# Fitting a minibinder to a strand flanked by helices

A β-strand poses a double chemical problem for a binder. Its backbone needs precisely aligned hydrogen-bond partners, while the greasy side chains around it need a close-fitting cover. Our target, a zeta toxin domain-containing protein from Sordariomycetes fungi, offers such a strand with helices alongside. All structures and outcomes here are computed, not measured.

Target sequence, possibly one domain of the protein: MATTKAAPLVWINGFPGSGKLTVAMAISTLHKAVIVLDNHKLIDPVEAQFPRTHPCYQHERQSYRQAVLEKYVCDTATNSRLVVFTDFQSNNDLGRNVASEYRDAAYRAG

Starting binder, 81 residues: MKKLRVEIGDDFPGIVDANIVLEDGDEDDEEVERKIRKAKKKLKKQAKKSRRDLVFFDVRASSPELAEAFAKIILEIVESA

Folding the sequences together gives this model.
Amino acid sequence: MATTKAAPLVWINGFPGSGKLTVAMAISTLHKAVIVLDNHKLIDPVEAQFPRTHPCYQHERQSYRQAVLEKYVCDTATNSRLVVFTDFQSNNDLGRNVASEYRDAAYRAG
Amino acid sequence: MKKLRVEIGDDFPGIVDANIVLEDGDEDDEEVERKIRKAKKKLKKQAKKSRRDLVFFDVRASSPELAEAFAKIILEIVESA
Repeated sequence: MATTKAAPLVWINGFPGSGKLTVAMAISTLHKAVIVLDNHKLIDPVEAQFPRTHPCYQHERQSYRQAVLEKYVCDTATNSRLVVFTDFQSNNDLGRNVASEYRDAAYRAG
Repeated sequence: MKKLRVEIGDDFPGIVDANIVLEDGDEDDEEVERKIRKAKKKLKKQAKKSRRDLVFFDVRASSPELAEAFAKIILEIVESA
């Protein structure tokens, strides 16, 4: 059985109000075994400890994002499920670096 | 009416990525379906070189009204790889 193949990763990037969570939820309605990780699930735990103005905020965001990617994308015990993230990243250096983190995780898991 | 844009990348060894946007535009259903068929052919060809079938980046629905149609397009593409 080919049950060890990692499932595809979906990253829905868009402005607030663009419909990204609606698309993610529609995917979960139409496809079994989908995990939806909206951007608030990655932001809120960090903001509870570090306000956005804190000098370490972006580092703490990155650390938390990497832990989530390890758990849901890279861990072979759990990576057979389709994972859908939502995000709001601009086309700038920070946003491109975040997008690269998702691509790198998919590469490591593949 | 709508407009479908698909760009398929191969910047990372072992994965295929796609940038998919569905927005308001002037394409009818037949034009959109033709683009979906073309994208599926490209992805299937490139997925033969990859360990992971498909990774979507920068996927955007242009309005809430298009969300379910877009989800179906994404799943059709994901499942064909």

At the start, V59 on the binder's third strand pairs backbones with target N13. The binder's second helix lies across target V23, I27 and L30, and binder D17 and D53 form salt bridges with target R103 and K5. Each trial makes one or more swaps in the current lead, the best design so far.

## 1. What do F56A, D58Q and R60E do?

These swaps shrink an aromatic, neutralize an acid and reverse a charge along the binder's third strand. F56, D58 and R60 only graze target W11, N13 and S18, respectively.

Prediction: The modelled interface holds about level, and the starting design remains the current lead. A56 now rests against target W11 and Q58 against N13, but both salt bridges disappear. Gains and losses may cancel.

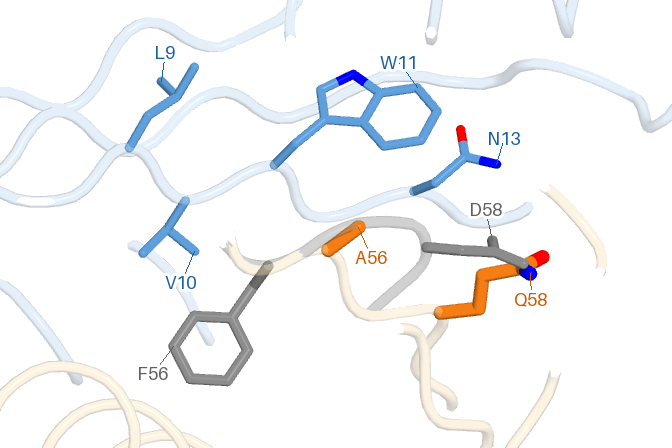
F56A and D58Q near target W11 and N13, with old side chains in gray, new ones in orange and target residues in blue. Throughout, dashed lines are the polar contacts of just the one model drawn; the discussion ignores those that don't recur across predictions.

## 2. How do F57A, A61R and A71E fare?

On the binder's strand, F57 brushes target W11, and A61 brushes S18 and V23. In its helix, A71 sits against target A26 and I27.

Prediction: The modelled interface deteriorates sharply, and the swaps are dropped. The binder can no longer be placed reliably. Losing a large hydrophobe could be responsible, as could forcing long, charged side chains into spaces that held alanine.

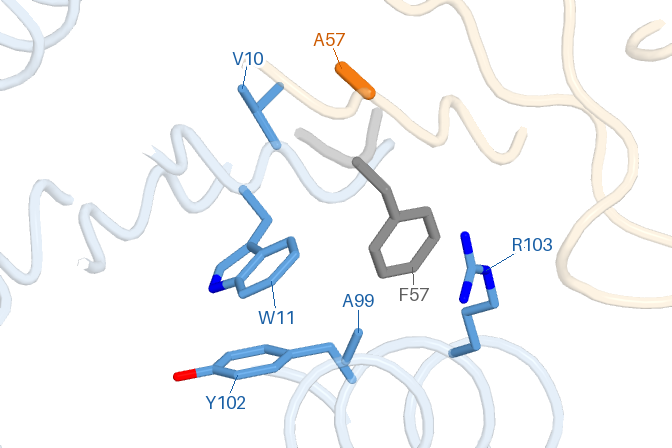
F57A near target V10 and W11, with the variant overlaid on the earlier pose.

## 3. What follows from F56V, V59I and F70I?

All three swaps keep their positions hydrophobic. Binder F56 skims target W11, V59 touches I12 while pairing with N13, and F70 leans on V23.

Prediction: Predicted affinity rises, making this the current lead. I59 keeps the old contacts, reaches target K20 and adds a backbone hydrogen bond to S18. V56 and I70 behave much like their predecessors, and both salt bridges go. A fuller fit at 59 is a plausible cause, though the swaps are not tested separately.

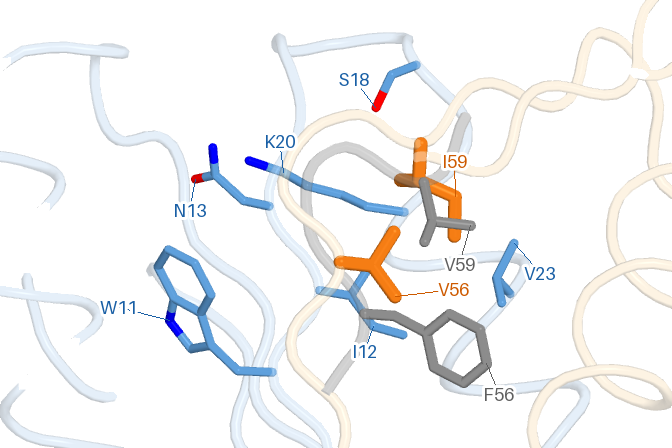
V59I and F56V near target W11, I12, S18 and K20, with the old binder overlaid on the new pose.

## 4. What happens with L75W?

Binder L75, in the second helix, nestles among target I27, L30 and H31. Tryptophan brings a larger, rigid ring system.

Prediction: The swap is expected to hurt, so L75 stays. W75 reaches target L82 but leaves I27, and binder E79 loses its hydrogen bond to H31. The ring probably fits this patch less neatly than leucine.

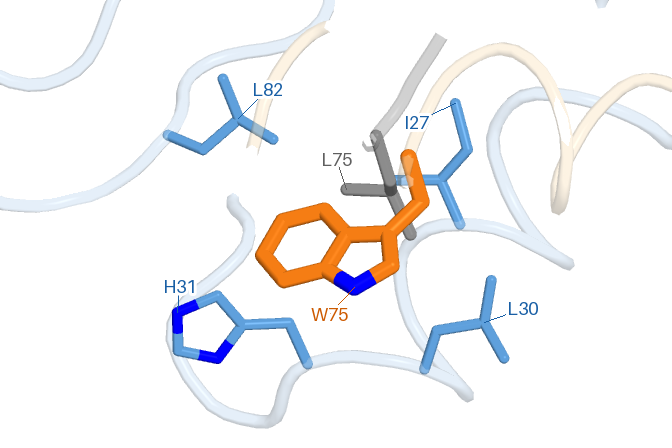
L75W among target I27, L30, H31 and L82.

## 5. What comes of R51E, D53M and L54Y?

These positions lead into the binder's third strand. In the current lead, R51 touches target Y107, D53 touches A106, and L54 is only loosely near L9 and W11.

Prediction: Predicted affinity falls, and none is kept. M53 pairs backbones with target L9, and Y54 contacts L9, W11, Y102 and R103, but E51 leaves Y107. Losing the arginine there may outweigh the additions, although any of the swaps could be responsible.

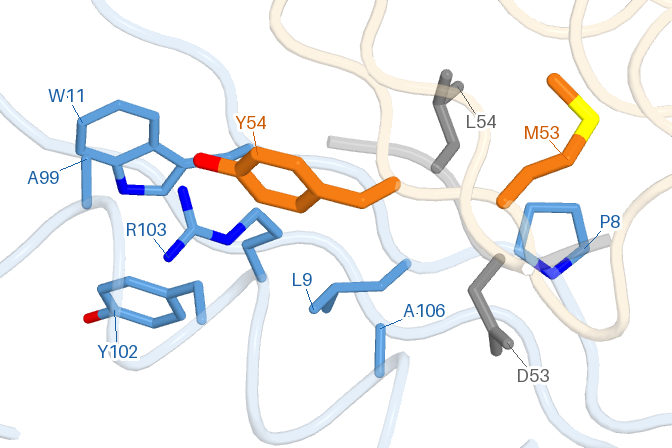
L54Y and D53M near target L9, W11, Y102 and R103, with the old binder overlaid on the new pose.

## 6. Where do I15L, L75R and E79D take the design?

Binder I15, in a loop, lies against target R103. In the helix, L75 covers target I27, L30 and H31, while E79 hydrogen-bonds to H31.

Prediction: The modelled interface is much poorer, and the current lead stands. L15 still meets target R103. R75 hydrogen-bonds to the backbone of L30 but abandons I27 and H31, and the shorter D79 scarcely reaches H31. As with tryptophan at 75, uncovering I27 may be part of the cost.

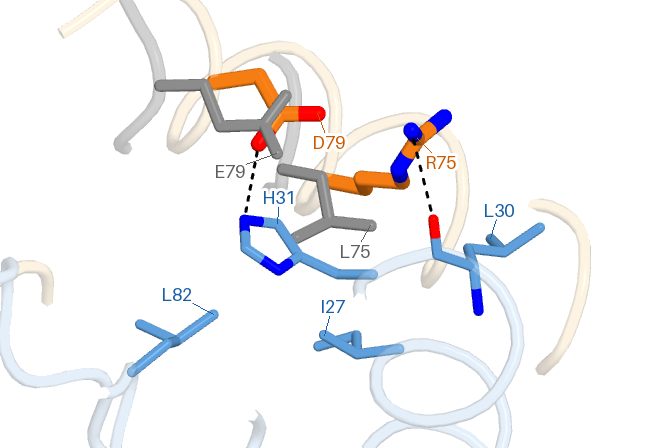
L75R and E79D near target I27, L30 and H31.

## 7. What do V55L and D58N change?

Binder V55 and D58, both on the third strand, make only glancing contact with target W11 and N13, respectively. One swap lengthens a hydrophobe, and the other turns an acid into an amide.

Prediction: The modelled interface improves, and this becomes the current lead. L55 settles against target P8 and pairs backbones with L9 and W11. N58 hydrogen-bonds to N13, and its amide can donate as well as accept. Together they appear to zip the strands more completely.

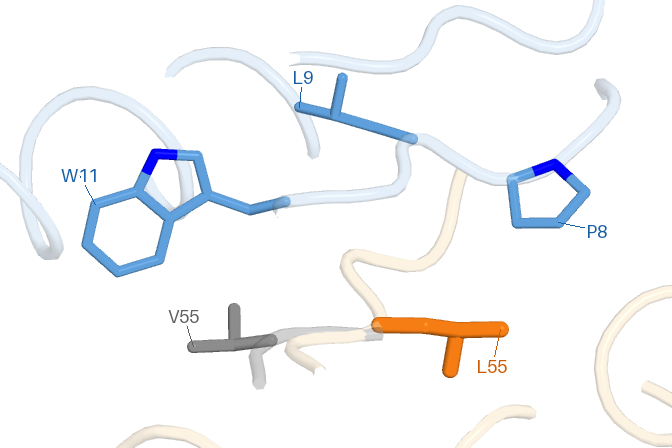
V55L beside target P8, L9 and W11.

## 8. How does the binder take F57M, A61L and A71I?

Binder F57 now touches target V10 and pairs backbones with W11 and N13. A61 pairs with target S18, and A71 faces V23 and A26.

Prediction: Predicted affinity falls steeply, with no dependable bound arrangement, and the swaps are discarded. Changing these positions has now gone badly with both charged and greasy replacements for the alanines. Crowding could explain both results, but so could the loss of F57.

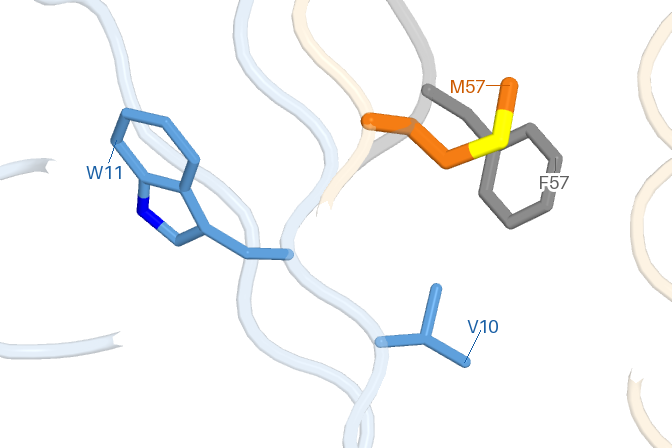
F57M beside target V10 and W11.

## 9. What does D53N do alone?

Binder D53, just before the third strand, has a salt bridge to target K5 in the current lead and pairs backbones with L9. Asparagine has a similar shape without the charge.

Prediction: Predicted affinity is essentially unchanged, and D53 stays for now. N53 loses the salt bridge but keeps the pairing, suggesting that the charge contributes little.

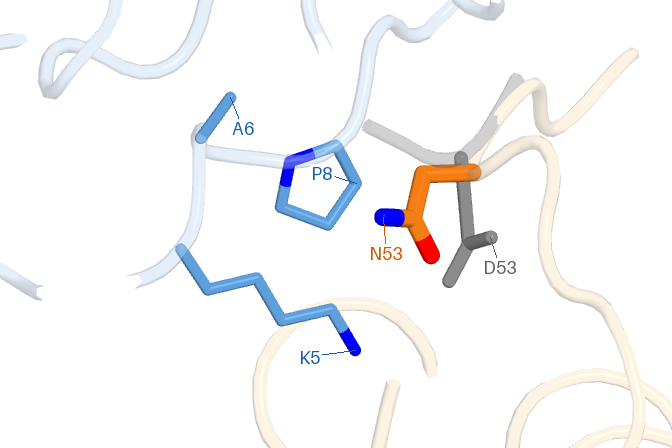
D53N near target K5, A6 and P8.

## 10. What is the effect of D17Q?

Binder D17, on the second strand, has had no lasting target contact since losing its salt bridge. Glutamine is longer and neutral.

Prediction: The swap is expected to help and joins the current lead. Q17 makes no lasting contact either, though binder R52 now touches target A106. The contacts offer no clear explanation, so the effect may be indirect.

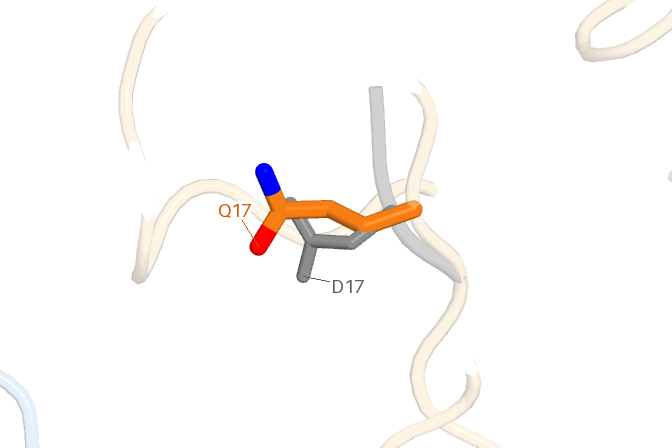
D17Q, with no target residue close enough to draw.

## 11. How do D11E, S50G and R60K play out?

In the binder's loops, D11 touches target N91 and makes a backbone hydrogen bond to it, while S50 rests on Y107. On the strand, R60 grazes target S18.

Prediction: The modelled interface deteriorates badly, and all three are rejected. E11 loses target N91, G50 leaves Y107, and binder P13 comes off R96. K60 changes little. A longer acid and a flexible glycine may unsettle the loops, despite a new hydrogen bond from binder R51 to target Y107.

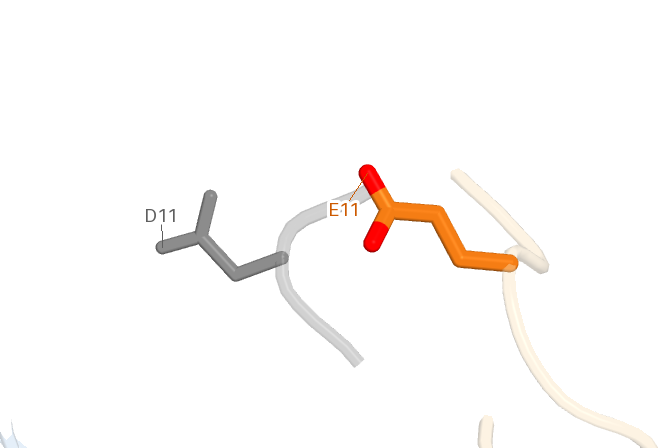
D11E, with the old binder overlaid on the new pose and no target residue close enough to draw.

## 12. What results from K42A, A47L and D53N?

Binder K42, in the first helix, and A47, in the following loop, have no persistent target contacts. D53 bridges to target K5 and pairs with L9.

Prediction: Predicted affinity rises, and all three enter the current lead. A42 and L47 also stay clear of the target, while N53 keeps only the pairing. Binder R51 now lies against target Y107 and hydrogen-bonds to its backbone. Since D53N alone was neutral earlier, the other swaps may help by positioning this loop.

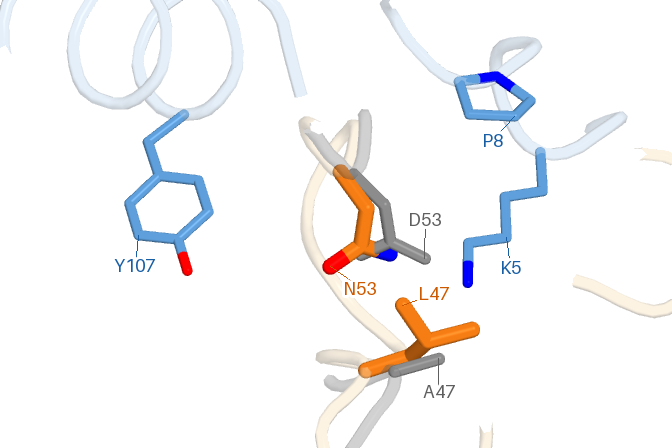
D53N and A47L near target K5, P8 and Y107.

## 13. What does N58M bring?

Binder N58 hydrogen-bonds to target N13 at the strand edge. Methionine is longer and nonpolar.

Prediction: The modelled interface deteriorates, so N58 stays. M58 touches target N13 and G14, but the hydrogen bond is gone, as are those from binder K48 and R51 to the target. Nonpolar contact seems a poor substitute for the amide's bond.

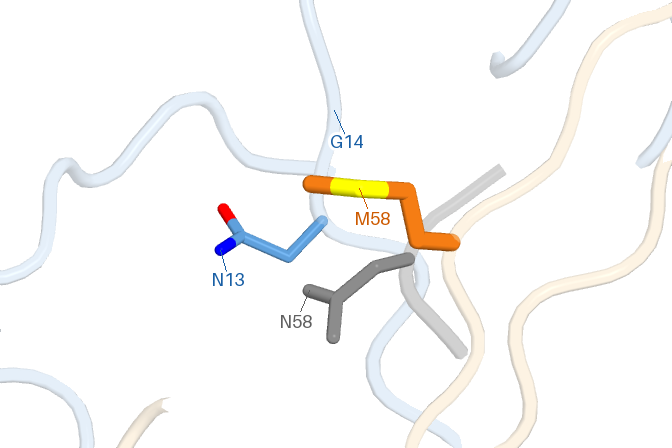
N58M beside target N13 and G14.

## 14. What about F57M with N58G?

Binder F57 touches target V10 and pairs with W11 and N13, while its neighbor N58 hydrogen-bonds to N13.

Prediction: This pair is expected to hurt considerably and is dropped. M57 keeps the backbone pairing but trades target V10 for I12, and G58 hardly meets N13. Glycine also tends to destabilize strands, so lost contacts and added flexibility may both contribute.

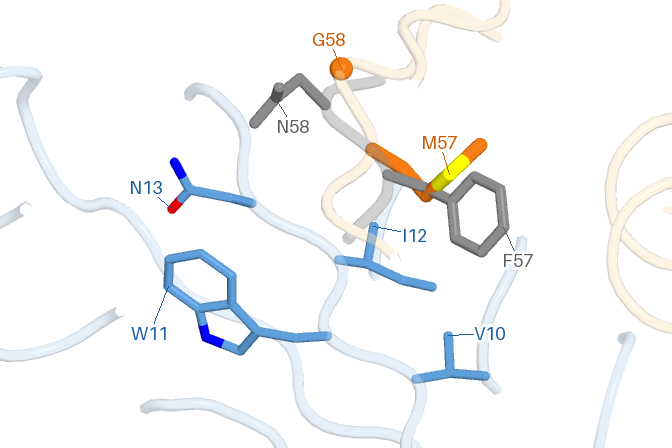
F57M and N58G along target V10, W11, I12 and N13.

## 15. How does L55H fare?

Binder L55 lies against target P8 and pairs backbones with L9 and W11. Histidine introduces a polar ring.

Prediction: Predicted affinity drops sharply, and leucine is retained. H55 keeps the same partners, but binder K48 loses its bond to target K5, and R51 leaves Y107. The ring may suit this nonpolar spot poorly and disturb the preceding loop.

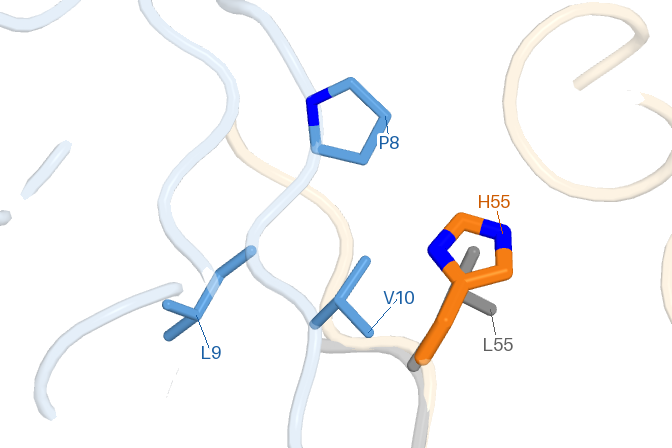
L55H beside target P8, L9 and V10.

## 16. What do R52A, L54M and F57I do together?

Binder R52 hydrogen-bonds to the backbones of target A7, V73, T78 and R81, and to the T78 side chain. L54 touches target L9, Y102 and R103, and F57 touches V10.

Prediction: The modelled interface suffers heavily, and the current lead is kept. M54 and I57 preserve their predecessors' contacts. A52 meets target R103, A106 and Y107 but cannot replace arginine's hydrogen bonds. That loss is the likeliest cause, though F57 is also gone.

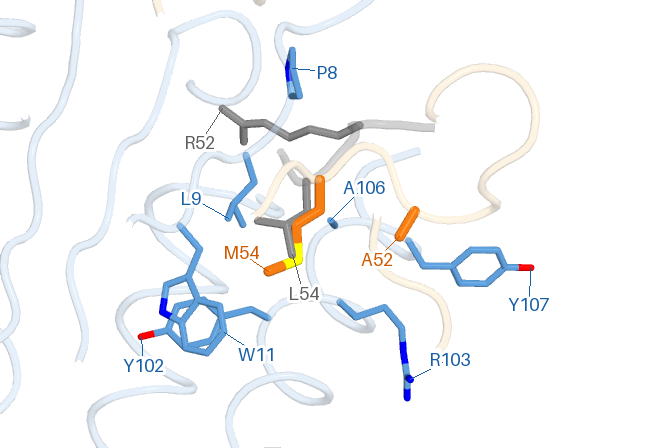
R52A and L54M near target L9, R103, A106 and Y107, with the old binder overlaid on the new pose.

## 17. What happens with I59L?

Binder I59 fits against target I12, S18, G19 and K20 and pairs with N13. Leucine has the same atoms but branches farther from the backbone.

Prediction: Predicted affinity falls a long way, so I59 stays. L59 gains target V23 but loses S18 and G19, and binder D11 and F12 shed contacts too. Valine and isoleucine both branch next to the backbone, a strand-friendly shape that this position seems to prefer.

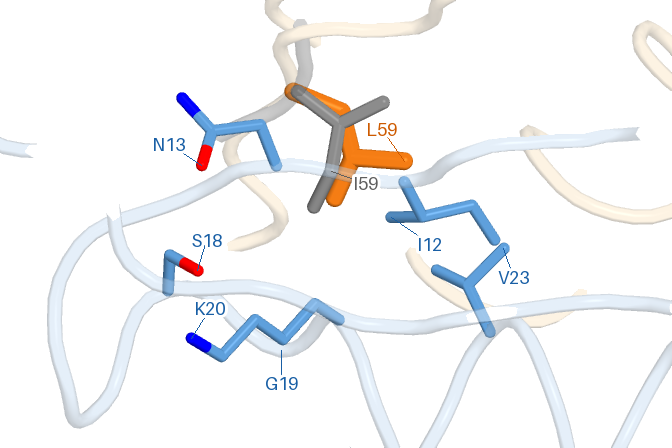
I59L among target I12, S18, G19, K20 and V23.

## The resulting design

The best design comes from trial 12 and carries D17Q, K42A, A47L, D53N, V55L, F56V, D58N, V59I and F70I. Its interface is confidently modelled, and its predicted binding is far better than the starting design's.

Final binder: MKKLRVEIGDDFPGIVQANIVLEDGDEDDEEVERKIRKAKKALKKQLKKSRRNLLVFNIRASSPELAEAIAKIILEIVESA

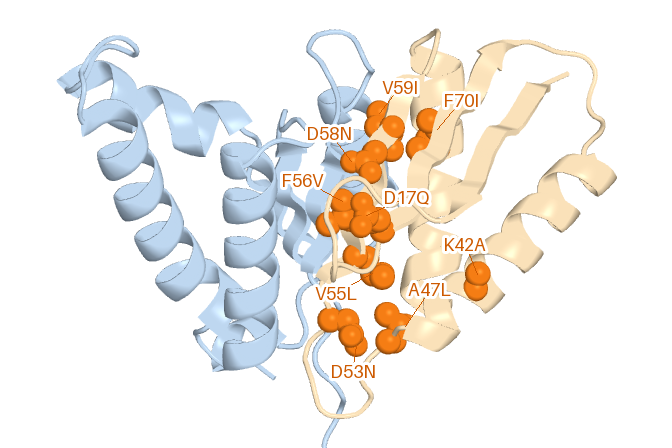
The final complex, with the target in pale blue, the binder in pale orange and changed side chains as orange spheres.

## What this target wants

The predictions favor a binder that pairs backbones with target L9, W11, N13 and S18, using positions 53 to 61. Along that stretch they prefer leucine at 55 against target P8, a small amide at 58 for target N13, and isoleucine at 59 against target I12 and K20. Histidine at 55, methionine at 58 and leucine at 59 are each expected to hurt.

In the binder's helix, the predictions favor leucine at 75 over target I27, L30 and H31, and disfavor a bulky ring there. In its loops, the final model has R52 reaching target backbone oxygens, R51 on target Y107, and D11 and F12 against the target's Q89 to A99 stretch.

Binder F57 and the small A61 and A71 also look worth keeping, although they, like those loop residues, were never changed alone. The starting salt bridges appear dispensable. Above all, the predictions favor side chains that fit without disturbing the strand pairing or the loops beside it.